# A nanobody meets the competence protein TfoX

Our target is the competence protein TfoX from Desulfitobacteriaceae, possibly just one domain of it. The site we are looking at combines one face of a helix with neighboring strands and loops.

Here is the target: MSVSEGFKLFVLDQLRDLELLSTRRMFGAVAIYYDSLIFALINDDNLYFKVGPENVEDYIKAGMSPFKPFEDKPMVMPYYEVPADVLESRKKLIQWVKKSYLASEASLTKKLEVKKRRERKRMAENNSQK

And here is our starting nanobody: QVQLVETGGGLVQPGGSLRLSCTASGFTSDILIGTWYRQAPGKQRELVAVIRILSGYTNYTDSVRGRFTISRDNTKNMVYLQMNSLKPEDTAVYYCNVDFERSWGQGTQVTVSS

A model of the two together, with the target as the first chain:
């Protein structure tokens, strides 16, 4: 496990006012959800928040790096490390949670629309084979 | 400071309908997520319904699915709960919440009784 219990508990305490918060262990990380929508990860005792076009610049300006789930691979995920001053300020942290939740909802909505287009295309191709 | 005001509760007979409204004053941005909770005497507050404002996604606790509808009015920053086919077990104080707001309003009493 690459997430200490102490760091996990600290993060969850900073987020304690979020009533629909839940967590799940996921391949050496802890995934954090609000209303069953993932917005954050804990890995190697760092907190990462979901980013999209509306919030990623905040992280870049703070000198934060994207989450790299595998040390030996170039893959990065759309999650950036939360700056320490943000993590330690509950008020700032909640504002950054809001933007990450929105980014996660936008990403899910886009994925569902792509899936619907693929299903319609697949059915049209099946019908044309008759 | 955000204040939440629930309205629309009342006394209704089984099978009746009520529409609850949630007003968030002091809130300067669009609502991202709206929720309704309820609390019967001696019980813990429970989630009833949720709406995600961007996608329009809704979800409900099983005991109200098909009877209750959560909705929103983006132009008024209001969240609603339409309650149909009301049952005595729906009797509770109903509370709304928006955008991870920590504070709770006074709630609105819904009483379903013959």
């Amino acid at each position: 496990m690459s997430v200490s219990e102490g760091f996990k508990l600290f993060v969850l305490d900073q987020l304690r006012d979020l009533e629909l918060l839940s967590t799940r262990r996921m391949f050496g990380a802890v995934a954090i959800y609000y209303d069953s929508l993932i917005f954050a990860l804990i890995n190697d005792d760092n907190l990462y928040f979901k980013v999209g076009p509306e919030n990623v610049e905040d992280y870049i300006k703070a000198g934060m790096s994207p989450f790299k789930p595998f040390e030996d691979k170039p893959m990065v995920m759309p999650y950036y490390e939360v700056p320490a001053d943000v993590l330690e300020s509950r008020k700032k942290l909640i504002q950054w949670v809001k933007k990450s939740y929105l980014a996660s909802e936008a990403s899910l909505t886009k994925k569902l629309e792509v899936k619907k287009r693929r299903e319609r295309k697949r059915m049209a191709e099946n019908n044309s084979q008759k | 400071q955000v204040q939440l005001v629930e309205t629309g509760g009342g006394l209704v007979q089984p099978g009746g309908s009520l529409r609850l409204s949630c007003t968030a004053s002091g809130f300067t941005s669009d609502i991202l997520i709206g929720t309704w909770y309820r609390q019967a005497p001696g019980k813990q507050r429970e989630l009833v319904a949720v709406i995600r404002i961007l996608s329009g996604y809704t979800n409900y606790t099983d005991s109200v699915r098909g009877r209750f509808t959560i909705s929103r009015d983006n132009t008024k920053n209001m969240v609603y709960l339409q309650m149909n086919s009301l049952k005595p077990e729906d009797t509770a104080v109903y509370y709304c919440n928006v955008d991870f707001e920590r504070s709770w309003g006074q709630g609105t009493q819904v009483t379903v009784s013959s």

Numbering is sequential along each chain, with no antibody scheme. The target's helical face runs from I94 to T109, beside a Y34 to L37 segment and a D17 to L20 loop. Every structure and outcome here is computed, with nothing measured in a lab. Each trial mutates the best design so far, which we call the baseline.

## CDR1 and CDR2 along the helix

Trial 1, variant L32I with I33V, has far higher predicted affinity than the start. Binder I32 keeps the leucine's contacts with target K98 and L102 and adds Y101. The smaller V33 gives up target D35 and Y101 and only grazes Y34, while binder D99 now meets target K98. The loop may fit the helix better, but we cannot credit either mutation alone. Both enter the baseline.

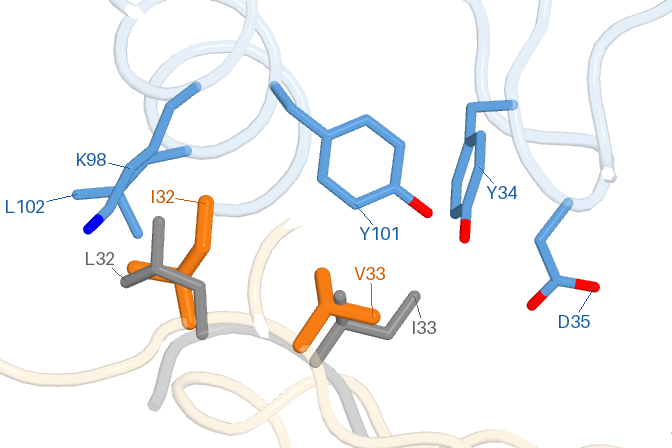
L32I and I33V, with old side chains in gray, new ones in orange, and target Y34, D35, K98, Y101 and L102 in blue. These views use one predicted model apiece and draw its polar contacts as dashes; some don't hold up in repeat predictions, and the text doesn't count them.

If we make L54F, as in trial 2, the nanobody is predicted to bind more strongly. Both side chains rest against target L102, E105 and A106, so the partners alone don't explain it; perhaps the broad ring covers the helix better. We keep F54.

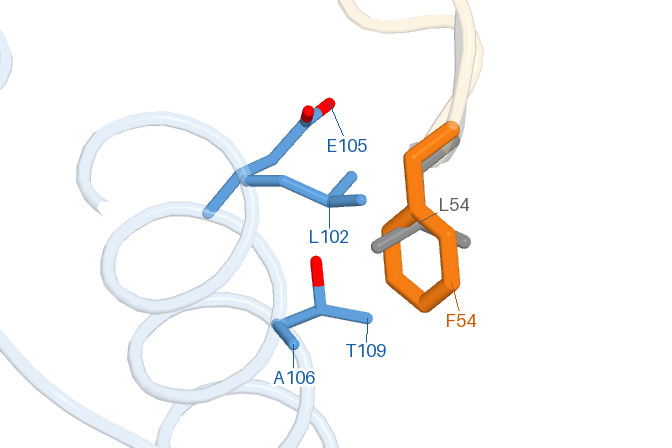
L54F beside target L102, E105, A106 and T109.

Trial 3 modifies the binder through S55K, and predicted affinity falls sharply. The serine hydrogen-bonds to target E105 through both side chain and backbone; with lysine, no reliable binding arrangement emerges. You might expect lysine to suit a glutamate, but a short hydroxyl apparently fits where a long, charged chain does not.

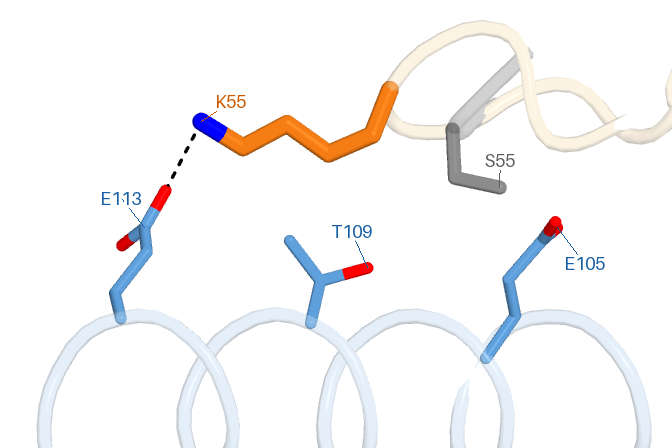
S55K beside target E105, T109 and E113.

## CDR3 at the acidic loop

In trial 4, it seems that E101I and R102G together favor modelled binding. Binder E101 has no stable partner, while R102 forms a salt bridge with target D17. Their replacements only brush D17, but binder Y37 gains contact with target E19, and binder F100 with target I94. Removing a negative charge near this acidic loop may help, or glycine may let CDR3 settle differently. We carry both forward.

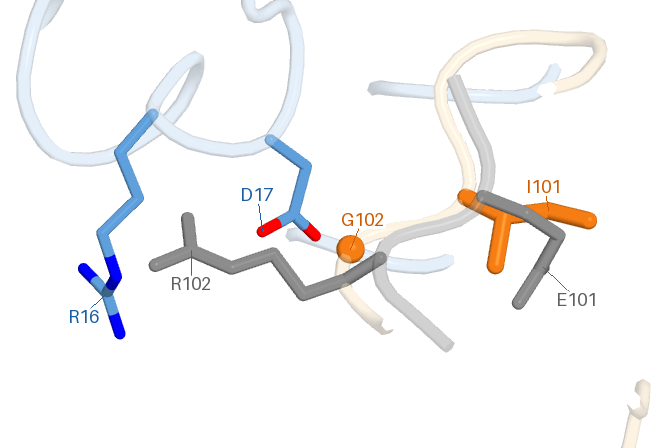
E101I and R102G beside target R16 and D17.

## Between the strands and the helix

What V33P and S55N do in trial 5, basically, is greatly reduce predicted binding. In the baseline, V33 lies against target Y34 and S55 hydrogen-bonds to target E105; the variant cannot be placed with confidence. Proline may distort the backbone, or asparagine may misalign the hydrogen bonds.

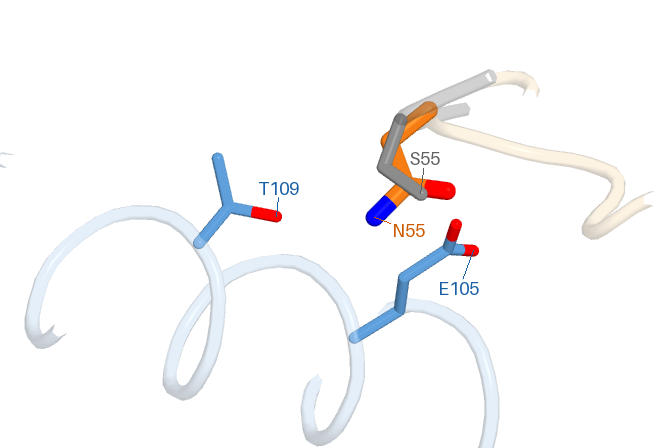
S55N, overlaid on the earlier design's pose, with target E105 and T109.

Trial 6, variant I53V, has predicted affinity similar to the baseline's. Either side chain just skims target E105, so one methyl group probably matters little. We stay with I53.

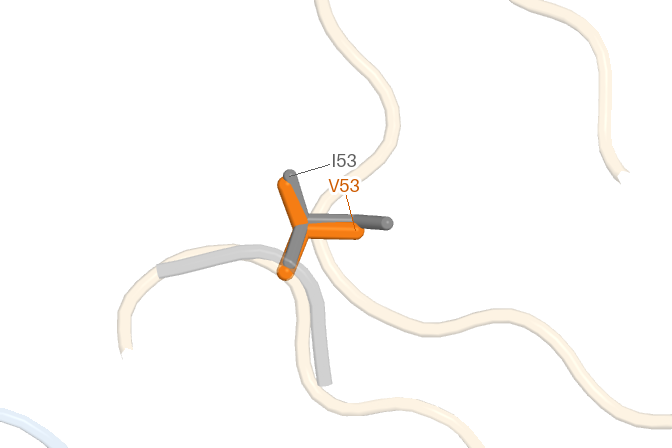
I53V, with no target residue near enough to draw.

If we introduce R52Y and F54G in trial 7, we expect much weaker binding. Look at what binder R52 does: it forms a salt bridge with target D35, hydrogen-bonds to that residue's backbone and to Y101, and lies against L37, Y101 and E105. Binder F54 by now covers target E105, A106 and T109. The variant has no dependable pose, plausibly because tyrosine lacks the charge and glycine lacks the ring.

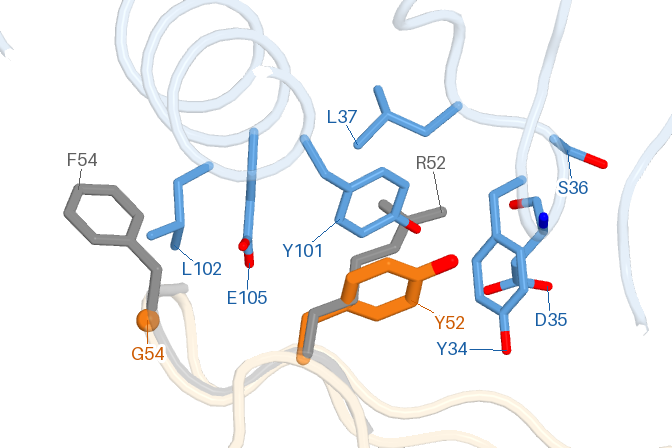
R52Y and F54G, overlaid on the earlier design's pose, with target residues including D35, L37, Y101 and E105.

Through R52L and G102D, in trial 8, predicted affinity drops steeply, and no convincing complex forms. Leucine cannot reproduce the arginine's polar bonds to target D35 and Y101. Aspartate, meanwhile, puts a negative charge where glycine grazes target D17. Either could be responsible.

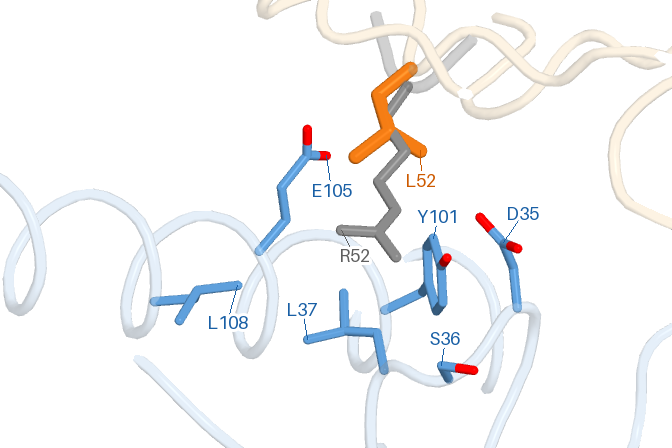
R52L, overlaid on the earlier design's pose, with target residues including D35, L37 and Y101.

## Around target Y34 and D35

In trial 9, V50N with F100T seems highly unfavorable to predicted binding. Binder F100 sits among target L18, Y34, I94, V97 and K98, a largely hydrophobic patch, of which threonine reaches only L18 and I94. Binder N50 turns the valine's contact with target D35 into a hydrogen bond. Elsewhere, binder V33 gains target Y101, but binder S29 and F54 lose target K98 and A106, respectively. Lost ring packing is a plausible cause, though it isn't isolated.

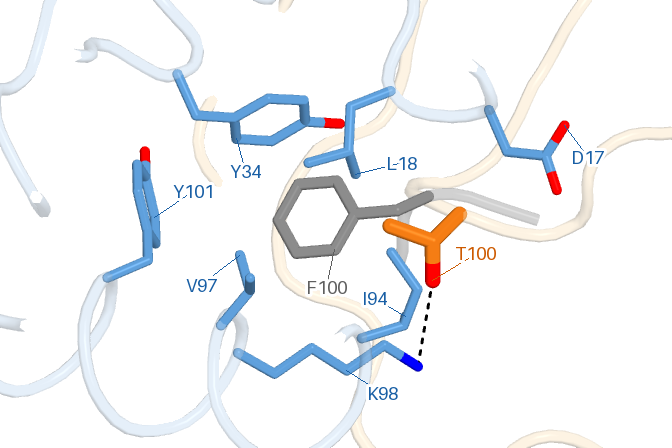
F100T with target residues including L18, Y34, I94, V97 and K98.

What R52I does in trial 10 is cut predicted binding drastically, leaving the pose uncertain. This time the mutation stands alone. Isoleucine offers hydrophobic bulk, but it cannot make the arginine's salt bridge to target D35 or hydrogen bond to Y101, which likely explains the loss.

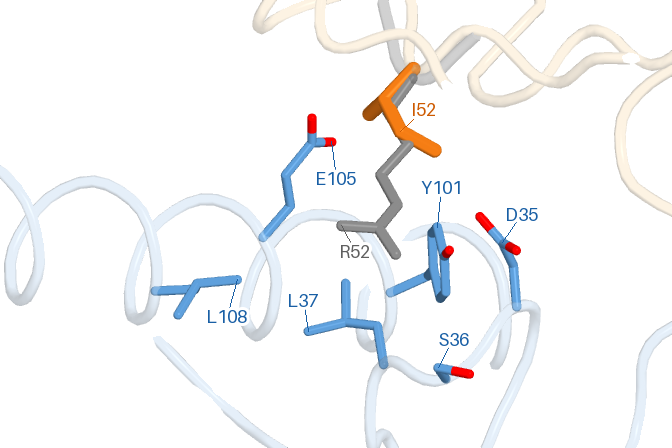
R52I, overlaid on the earlier design's pose, with target residues including D35, Y101 and E105.

Trial 11, variant F27V with F100S, has far lower computed affinity. Binder position 27 makes no lasting target contact either way, though it could shape CDR1. Of the ring's partners, S100 retains only target L18. Binder V33 gains target Y101, but binder Y37, V50 and F54 let go of target E19, D35 and E105, respectively. Again, an underfilled hydrophobic patch is a reasonable suspect.

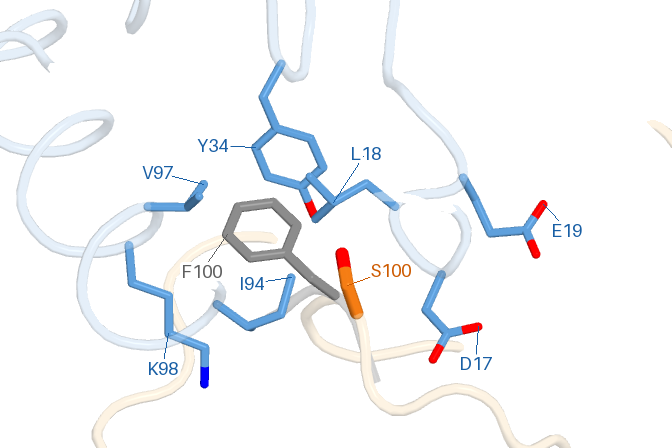
F100S with target residues including L18, Y34, I94 and V97.

## The rim and center of the interface

If we combine I53V with N97D in trial 12, the nanobody is predicted to bind less strongly. Binder position 53 still skims target E105, and position 97 has no stable target contact before or after. Binder R45 and N59 gain polar bonds to target E19 and D35, while binder I32 and F100 lose target Y101 and I94. Since I53V alone changes little, N97D is the likelier cause, presumably acting indirectly.

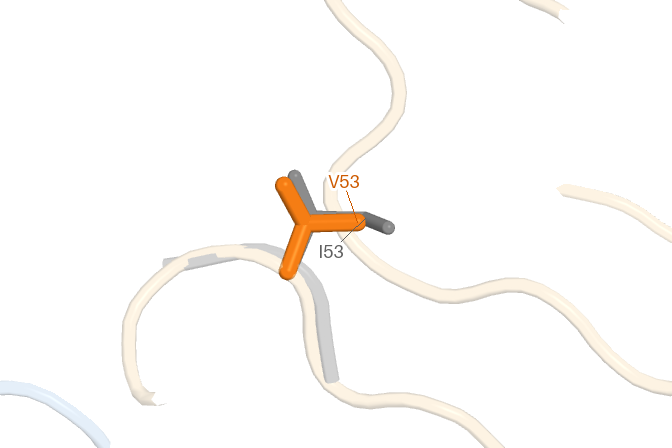
I53V, with no target residue within drawing distance.

Trial 13 alters the binder through F100Y and I101A, and modelled affinity plunges. The baseline has F100 in the hydrophobic patch and I101 brushing target D17; the variant finds no trustworthy placement. Burying tyrosine's hydroxyl may be costly, although we cannot rule out the alanine.

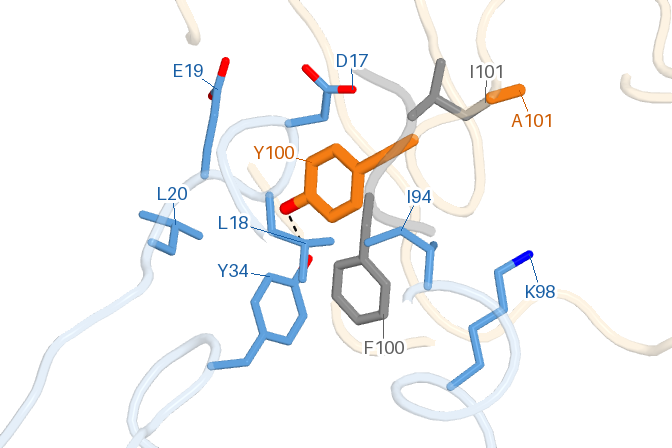
F100Y and I101A with target residues including D17, L18, Y34 and I94.

V33N, placed in the baseline in trial 14, appears very unfavorable to predicted binding. Valine leans on target Y34, whereas the asparagine variant has no well-defined pose. A polar amide is probably a poor substitute for that small nonpolar contact.

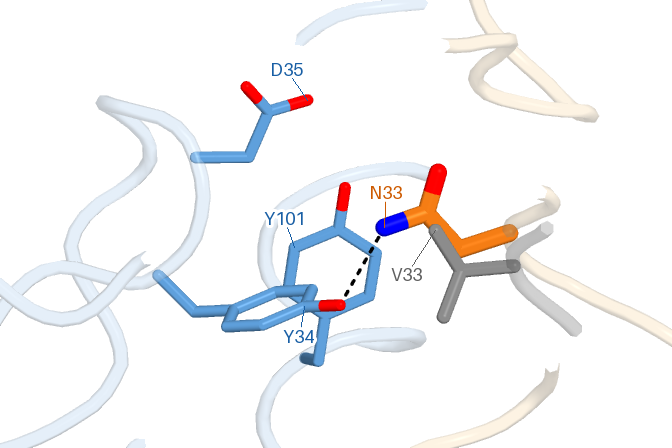
V33N beside target Y34, D35 and Y101.

## CDR2 facing target D35 and Y101

What R52H and F54L do in trial 15 is weaken predicted binding severely. Histidine hydrogen-bonds to target D35 and Y101 and touches Y34, but loses the arginine's salt bridge and its reach to L37 and E105. Leucine keeps target E105 and A106, adding a backbone hydrogen bond to E105, but misses T109. Binder R45, V50 and N59 gain contacts, while S29 and F100 lose some. Hydrogen bonds alone may not replace arginine's charge and length.

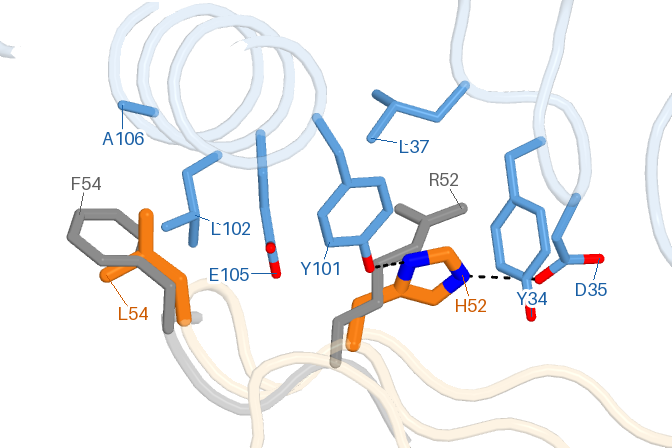
R52H and F54L with target residues including Y34, D35, Y101, E105 and A106.

Trial 16, variant R52H alone, has far lower predicted affinity than the baseline. No reliable pose emerges even with binder F54 in place, so this mutation is enough to do the damage. Histidine is shorter than arginine and mostly uncharged, which probably keeps it from tying target D35 to the helix as well.

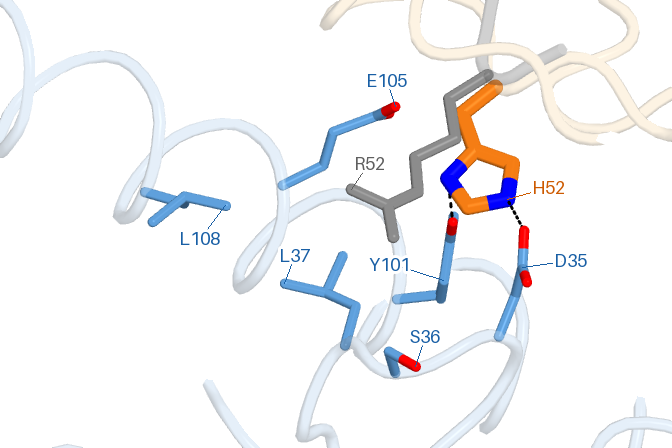
R52H beside target residues including D35, L37, Y101 and E105.

## The whole interface

Our best design carries L32I, I33V, L54F, E101I and R102G. It is predicted to bind far better than the start, with moderate confidence in the modelled interface.

Here is its sequence: QVQLVETGGGLVQPGGSLRLSCTASGFTSDIIVGTWYRQAPGKQRELVAVIRIFSGYTNYTDSVRGRFTISRDNTKNMVYLQMNSLKPEDTAVYYCNVDFIGSWGQGTQVTVSS

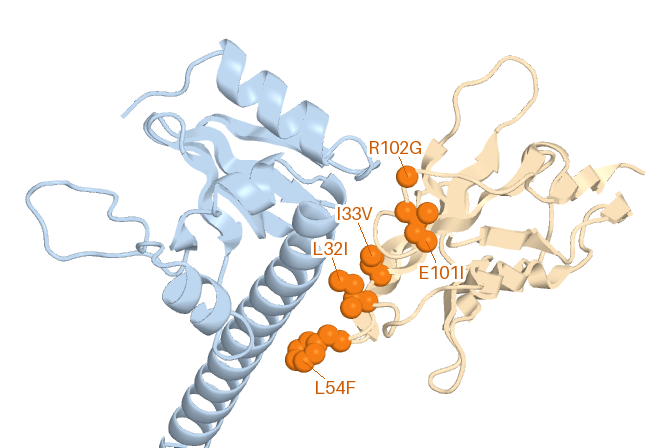
The final complex, with the target pale blue, the binder pale orange and side chains that differ from the start as orange spheres.

So what does this target want from a binder? In CDR2, the predictions favor a long, positive arginine at 52 to span target D35 and Y101, a phenylalanine at 54 against the helix, and a small hydrogen-bonding serine at 55 for target E105. In CDR1, they favor branched nonpolar side chains, with I32 on the helix and V33 on target Y34.

In CDR3, they favor phenylalanine at 100 in the hydrophobic patch, followed by isoleucine and glycine, though all that evidence comes from paired mutations. Around this core, binder S29 and D99 make polar bonds to target K98, and framework Y37, L47 and W104 cover target E19 and L20.

The predictions argue against replacing the binder's R52, putting lysine at 55 or asparagine at 33, and probably against a small or polar residue at 100 or aspartate at 97.